User: How can a small protein grip a site that combines an exposed strand edge, a hydrophobic patch and scattered charges? The target is the cell division protein SepF, from environmental samples.

Target sequence: MIVHRAVLDDITGIPDILDWLSDGDIVILEMSRLLTAETELKMAVDKIQSFVEADMAGEVIRLGQSRLLLLPSTFDISEGESFAY

Starting minibinder: DNLTALEVLRTFTKLVKVFRKLVIEFREKGVKVLDAENKSSIKEHITESPEEIKKLFIDIMFDLAKENGVPIKDKKEVEKIFDKLLEEIEKNQ

Here is the predicted structure of the unmutated complex.
Amino acid sequence: MIVHRAVLDDITGIPDILDWLSDGDIVILEMSRLLTAETELKMAVDKIQSFVEADMAGEVIRLGQSRLLLLPSTFDISEGESFAY
Amino acid sequence: DNLTALEVLRTFTKLVKVFRKLVIEFREKGVKVLDAENKSSIKEHITESPEEIKKLFIDIMFDLAKENGVPIKDKKEVEKIFDKLLEEIEKNQ
């Protein structure tokens, strides 16, 4: 397992992030370079959320205005505590 | 009003859960941490211990608290919160 500490410069970097997640890796994503481009920041977050949560069954955790923690589907922290019957 | 503080605590809890699971994976498979200087460049930094991962998460937690105006003085206070949350999570296992 790899934890990637990555910086996103624009939305063209998203496919590499998704490839890492598909390999079962974790991504800590910094988007601070997009803070002055609010529309592109919103687009990047929306695309990442859709792909990770809707398409890959992973999880997106917001770590502030411009930082995300991305978890692959194989790294589930919600766990099955409901199995304690 | 203090939704930010409650949301920060909720995020702290998620981060500690991620750390706990990483420690399990580290014992079984190993964990590598890779840095990218730019979107297309990667420098490999291999994590040698859970303590290095913990420090990374403490840094993230402190940044999050500071960004949201949560009154946390320093990283030592963040570490105390981290340790307490980890203890609570482990008690529920």
């Amino acid at each position: 397992m790899i934890v990637h500490r990555a910086v996103l410069d624009d939305i063209t970097g998203i496919p590499d992030i998704l490839d890492w997640l598909s390999d079962g890796d974790i991504v800590i994503l910094e988007m601070s370079r997009l803070l002055t481009a609010e529309t592109e920041l919103k687009m990047a977050v929306d695309k990442i959320q859709s792909f990770v949560e809707a398409d890959m069954a992973g999880e997106v955790i917001r770590l502030g205005q411009s930082r995300l923690l991305l978890l692959p589907s194989t790294f589930d922290i919600s766990e099955g505590e409901s199995f304690a019957y | 009003d203090n939704l930010t503080a409650l949301e920060v605590l909720r995020t702290f809890t998620k981060l500690v859960k991620v750390f706990r699971k990483l420690v399990i994976e580290f014992r079984e498979k190993g964990v590598k941490v890779l840095d990218a200087e730019n979107k297309s460049s990667i420098k490999e930094h291999i994590t040698e211990s859970p303590e290095e991962i913990k420090k990374l998460f403490i840094d993230i937690m402190f940044d999050l608290a500071k960004e949201n105006g949560v009154p946390i003085k320093d990283k030592k206070e963040v570490e105390k919160i981290f340790d307490k949350l980890l203890e609570e999570i482990e008690k529920n296992q």

Expert: It needs backbone hydrogen bonds, fitted nonpolar side chains and complementary charges. Here a binder strand pairs with the target's first strand, while two helices cover the neighbouring surface. All structures and binding outcomes discussed are computed predictions, not assay measurements.

User: Binder S41 and F82 make no lasting target contact. Is S41→I/F82→L predicted to favour binding or disfavour it?

Expert: The prediction favours it, so this variant becomes the parent sequence. Neither new residue engages the target, but binder G30 gains a backbone hydrogen bond to target M1. Binder L56 moves from target R5 to I28, which binder I60 leaves. The benefit seems indirect and cannot be assigned to either swap.

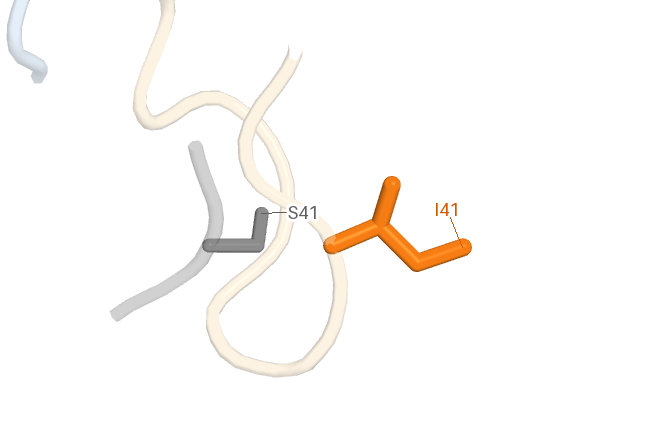
S41→I, with the old binder overlaid on the new pose, the old side chain gray and the new orange; target residues, blue in these views, are too distant to appear. Each close-up shows one of several predicted models, with close polar atoms joined by dashes; the text goes by what most predictions agree on, which may be fewer bonds.

User: Evaluate N68→K, in the binder's second helix, where the asparagine has no steady target contact.

Expert: There is no discernible effect on predicted affinity. The lysine only grazes target G64, and the parent stays.

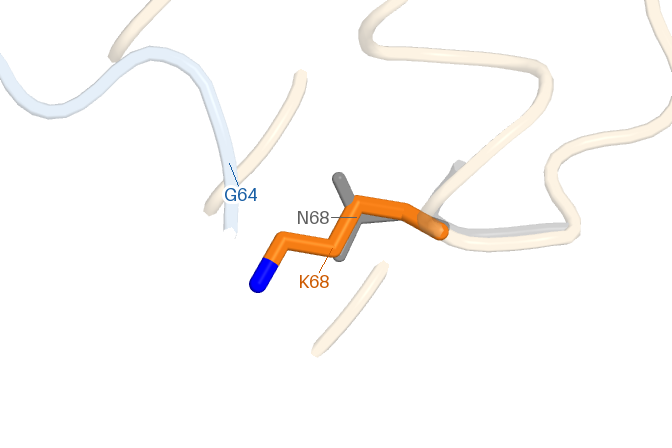
N68→K beside target G64.

User: Binder E25 rests on target M1, and D35 forms a salt bridge with target R5. Would E25→L/D35→E be expected to raise or lower binding?

Expert: Lower it, by the prediction. The leucine packs against target F75 instead, and binder G30 loses its bond to M1. The glutamate keeps the bridge, so a loosened hold on M1 may be responsible, though the swaps are not separated.

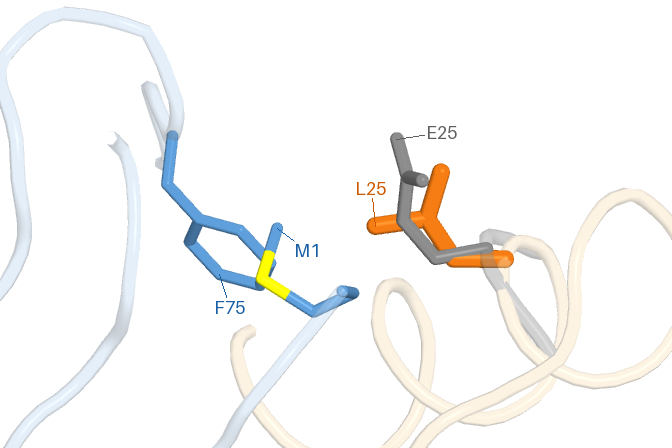
E25→L with target M1 and F75.

User: Binder G30 bonds to the backbone of target M1, and D63 pairs with target R67. Does G30→P/D63→G favour binding in the model?

Expert: It is predicted to disfavour it. Both contacts dwindle to a brush. Proline restricts the loop and lacks an amide hydrogen, while glycine removes the charge and can destabilise a helix; either could contribute.

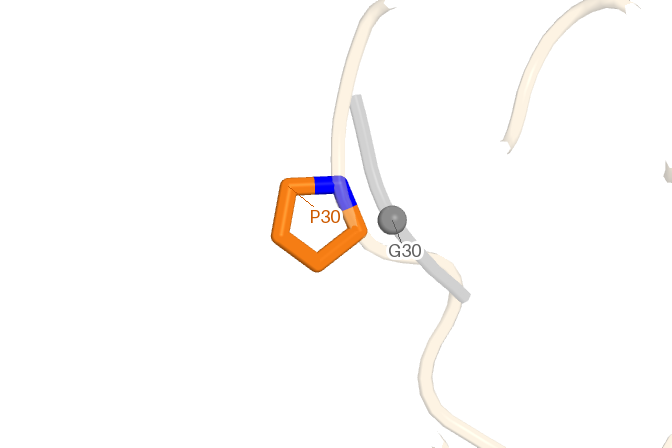
G30→P, with no target residue near enough to draw.

User: Evaluate D35→I, replacing the binder's charged partner for target R5.

Expert: Predicted affinity decreases. Isoleucine lies against R5 but cannot form a salt bridge, the likely cost. Binder E67 also loses its hydrogen bond to target Q65.

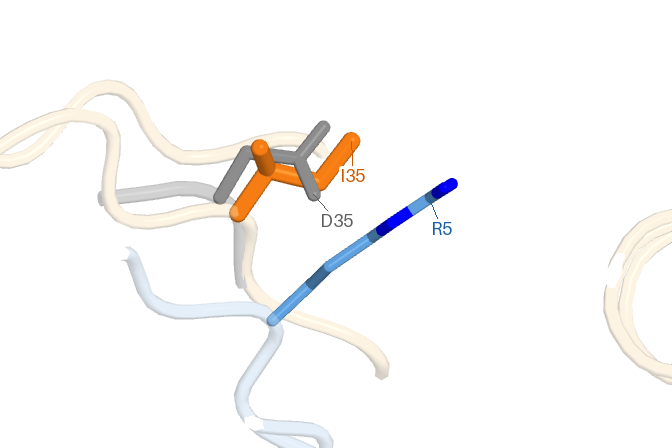
D35→I against target R5.

User: Binder L22 nestles among target V3, I26 and F75, and D63 bridges to target R67. Would L22→F/D63→E raise or lower predicted binding?

Expert: Lower it sharply, by the prediction. Phenylalanine contacts target M1 and V3, leaving I26 and F75, and glutamate scarcely meets R67. The hydrogen bonds to target M1 from G30 and to Q65 also go. The ring may be too bulky, or the acid too long.

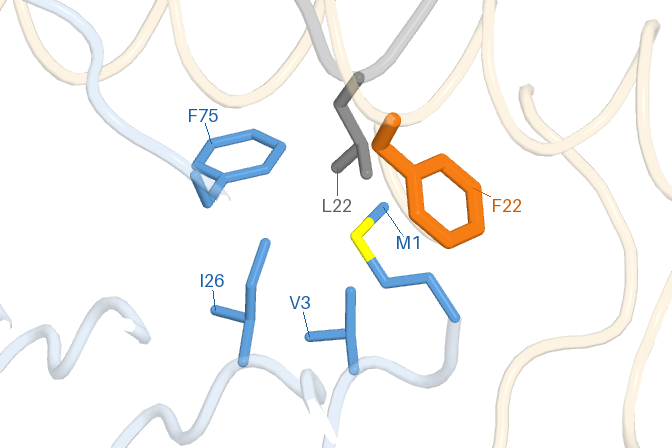
L22→F among target M1, V3, I26 and F75.

User: Binder E52, in the second helix, has no regular target partner. Is E52→Q predicted to favour binding or disfavour it?

Expert: Neither, it seems. Glutamine is equally unengaged in the model, so this charge appears dispensable. The parent is unchanged.

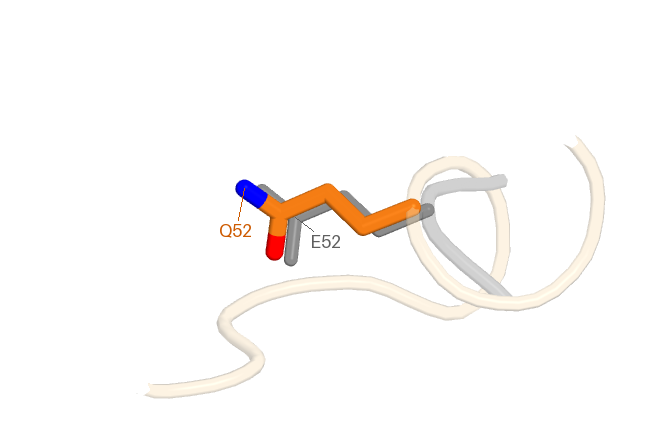
E52→Q, with no target residue within drawing range.

User: Evaluate I60→L, in the same helix, where the isoleucine touches target L63.

Expert: Predicted affinity increases, and this becomes the parent sequence. Leucine keeps L63 and also reaches target I28. Branching farther from the backbone probably fits this hydrophobic patch better, and leucine generally suits helices.

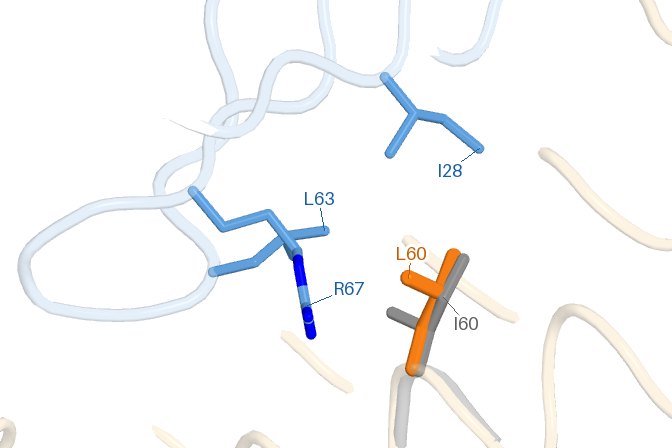
I60→L with target I28, L63 and R67.

User: Binder G30 still bonds to the backbone of target M1, and D63 to target R67 through a salt bridge. Would G30→K/D63→N be expected to raise or lower binding?

Expert: The model expects it to fall. Lysine preserves the backbone bond, but neutral asparagine hardly touches R67. Binder E67 takes up that arginine and leaves target G64. The displaced bridge is a plausible cause, though not isolated.

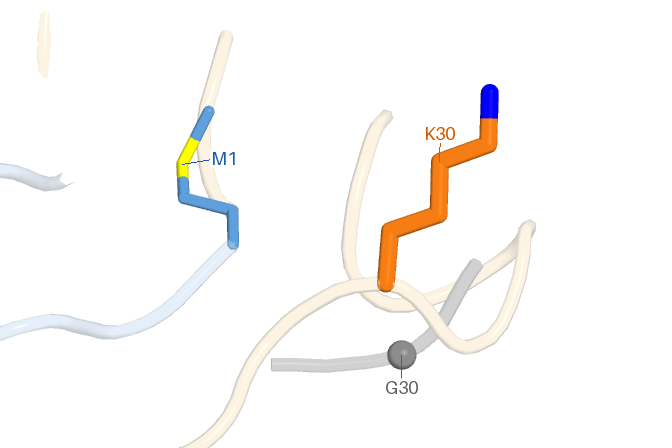
G30→K beside target M1.

User: Binder I24 has no stable target contact, while L34 packs against target I2 and pairs with the V3 and R5 backbone. Is I24→K/L34→K predicted to favour binding?

Expert: The model disfavours it. K24 stays unengaged and K34 retains those contacts, but binder E37 approaches the like-charged target D9. That repulsion, or charge replacing hydrophobic side chains, may explain the decline.

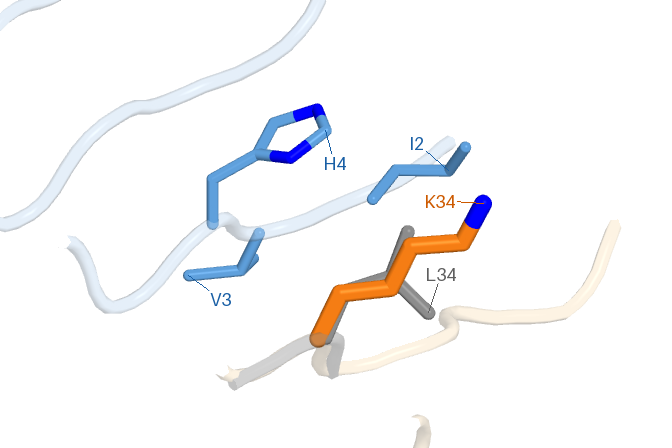
L34→K alongside target I2, V3 and H4.

User: Evaluate E37→Q, where the binder's glutamate forms a salt bridge with target R33.

Expert: Predicted affinity shows no discernible change, and the parent stays. Glutamine only skims R33, suggesting that this bridge contributes little.

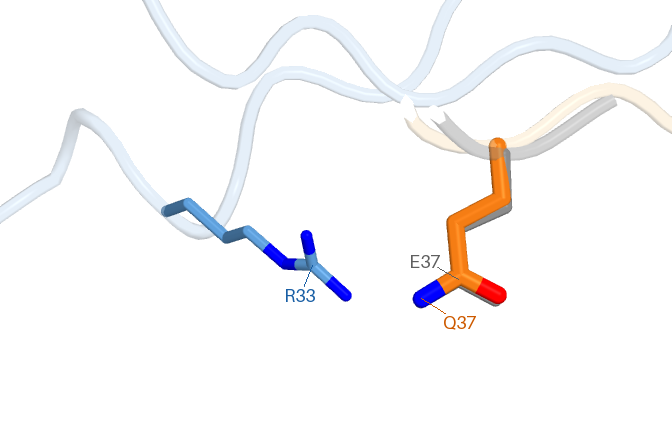
E37→Q near target R33.

User: Binder N92, at the end of the third helix, has no persistent target contact. Would N92→L raise or lower predicted binding?

Expert: It is expected to lower it greatly. Leucine makes no steady contact either. Binder A36 gains a backbone bond to target V7 and binder E67 leaves target G64, but these shifts do not explain so large a drop.

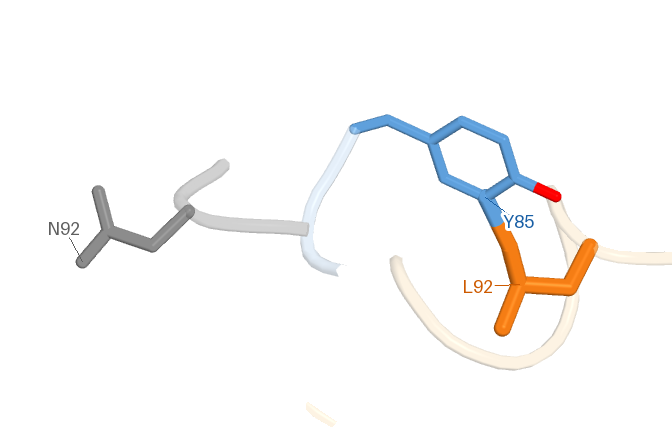
N92→L near target Y85, with the old binder overlaid on the new pose.

User: Binder K21, in the first helix, lies on target F75 and hydrogen-bonds to the D76 backbone. Is K21→I expected to favour binding?

Expert: It disfavours it in the prediction. Isoleucine keeps F75 but loses the bond. Lysine probably suits this spot by offering both a nonpolar stem and a hydrogen-bonding tip.

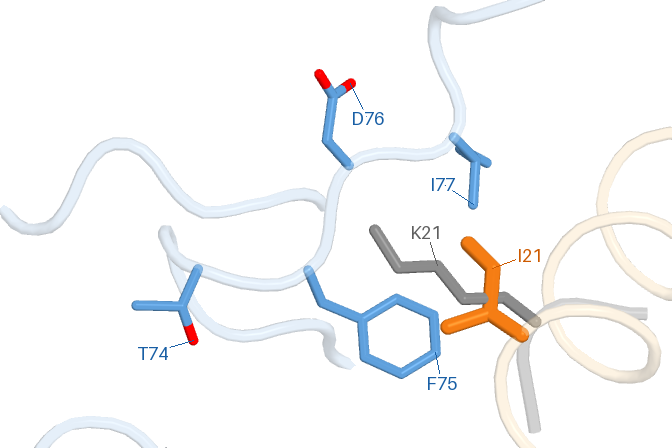
K21→I with target T74, F75, D76 and I77.

User: Evaluate K21→N/E67→D. Besides that lysine's contacts, binder E67 touches target G64 and bonds to the Q65 backbone.

Expert: Computed affinity decreases. Asparagine keeps F75 without bonding to D76, aspartate only brushes target L63 and R67, and binder L60 slips off L63. Both replacements may simply be too short.

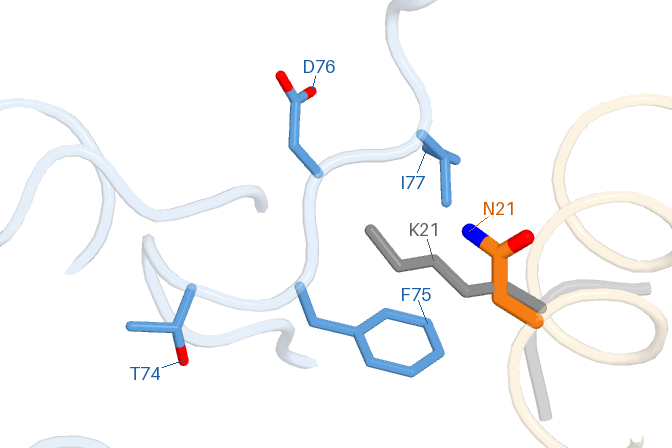
K21→N with target T74, F75, D76 and I77.

User: Binder K17 leans on target I77, and D35 pairs with target R5. Would K17→A/D35→S be expected to raise or lower binding?

Expert: Lower it, according to the prediction. Alanine retains I77 and adds target E81, but serine makes only glancing contact with R5. The lost bridge is the likelier cause, echoing D35→I, although alanine may contribute.

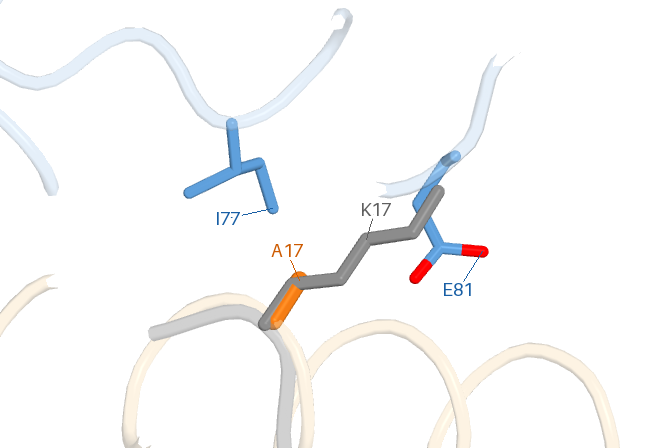
K17→A with target I77 and E81.

User: Binder K32 makes backbone bonds to target M1 and V3, and D63 bridges to target R67. Is K32→R/D63→S predicted to favour binding?

Expert: The prediction strongly disfavours it. No reliable bound arrangement emerges, so the new contacts are unknown. Serine removes the charge facing R67, but the arginine swap may also play a part.

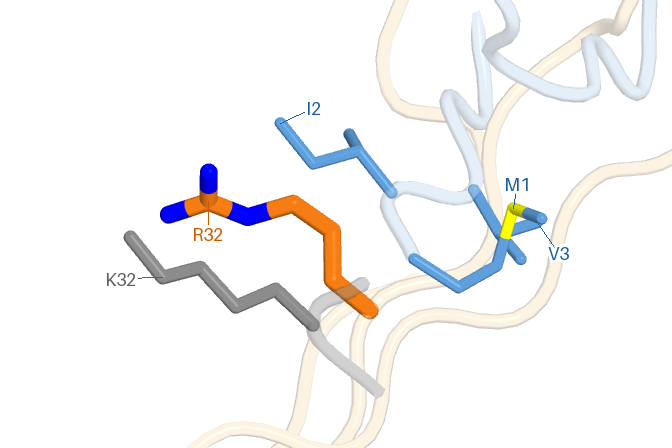
K32→R near target M1, I2 and V3, with the variant overlaid on the parent's pose.

User: Which design is best overall?

Expert: The one carrying S41→I/F82→L/I60→L. It has a confidently modelled interface and better predicted binding than the start.

Final sequence: DNLTALEVLRTFTKLVKVFRKLVIEFREKGVKVLDAENKSIIKEHITESPEEIKKLFIDLMFDLAKENGVPIKDKKEVEKILDKLLEEIEKNQ

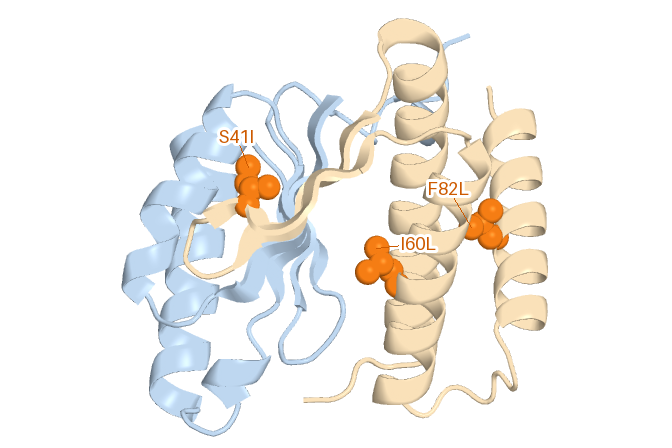
The final complex, with the target pale blue, the binder pale orange and the changed side chains as orange spheres.

User: What does this target want from a binder?

Expert: The predictions favour backbone pairing from binder residues 30, 32, 34 and 36 to target M1, V3 and R5, flanked by aliphatic side chains. Binder V18 and L22 cover the patch around target F75, while L15, L56, L60 and L64 cover target I28 and L63, with leucine preferred to isoleucine at 60.

Around this core, they favour aspartate at binder position 35 for target R5, and lysine at 21 to reach the target D76 backbone. Binder D63 opposite target R67 and E67 beside target Q65 also look worth keeping, though neither is changed alone. The charge on binder E37 or E52 appears optional.

They argue against neutralising binder D35, shortening K21 or placing leucine at 92 and, less certainly, against an aromatic ring at 22, proline at 30 or lysine at 34.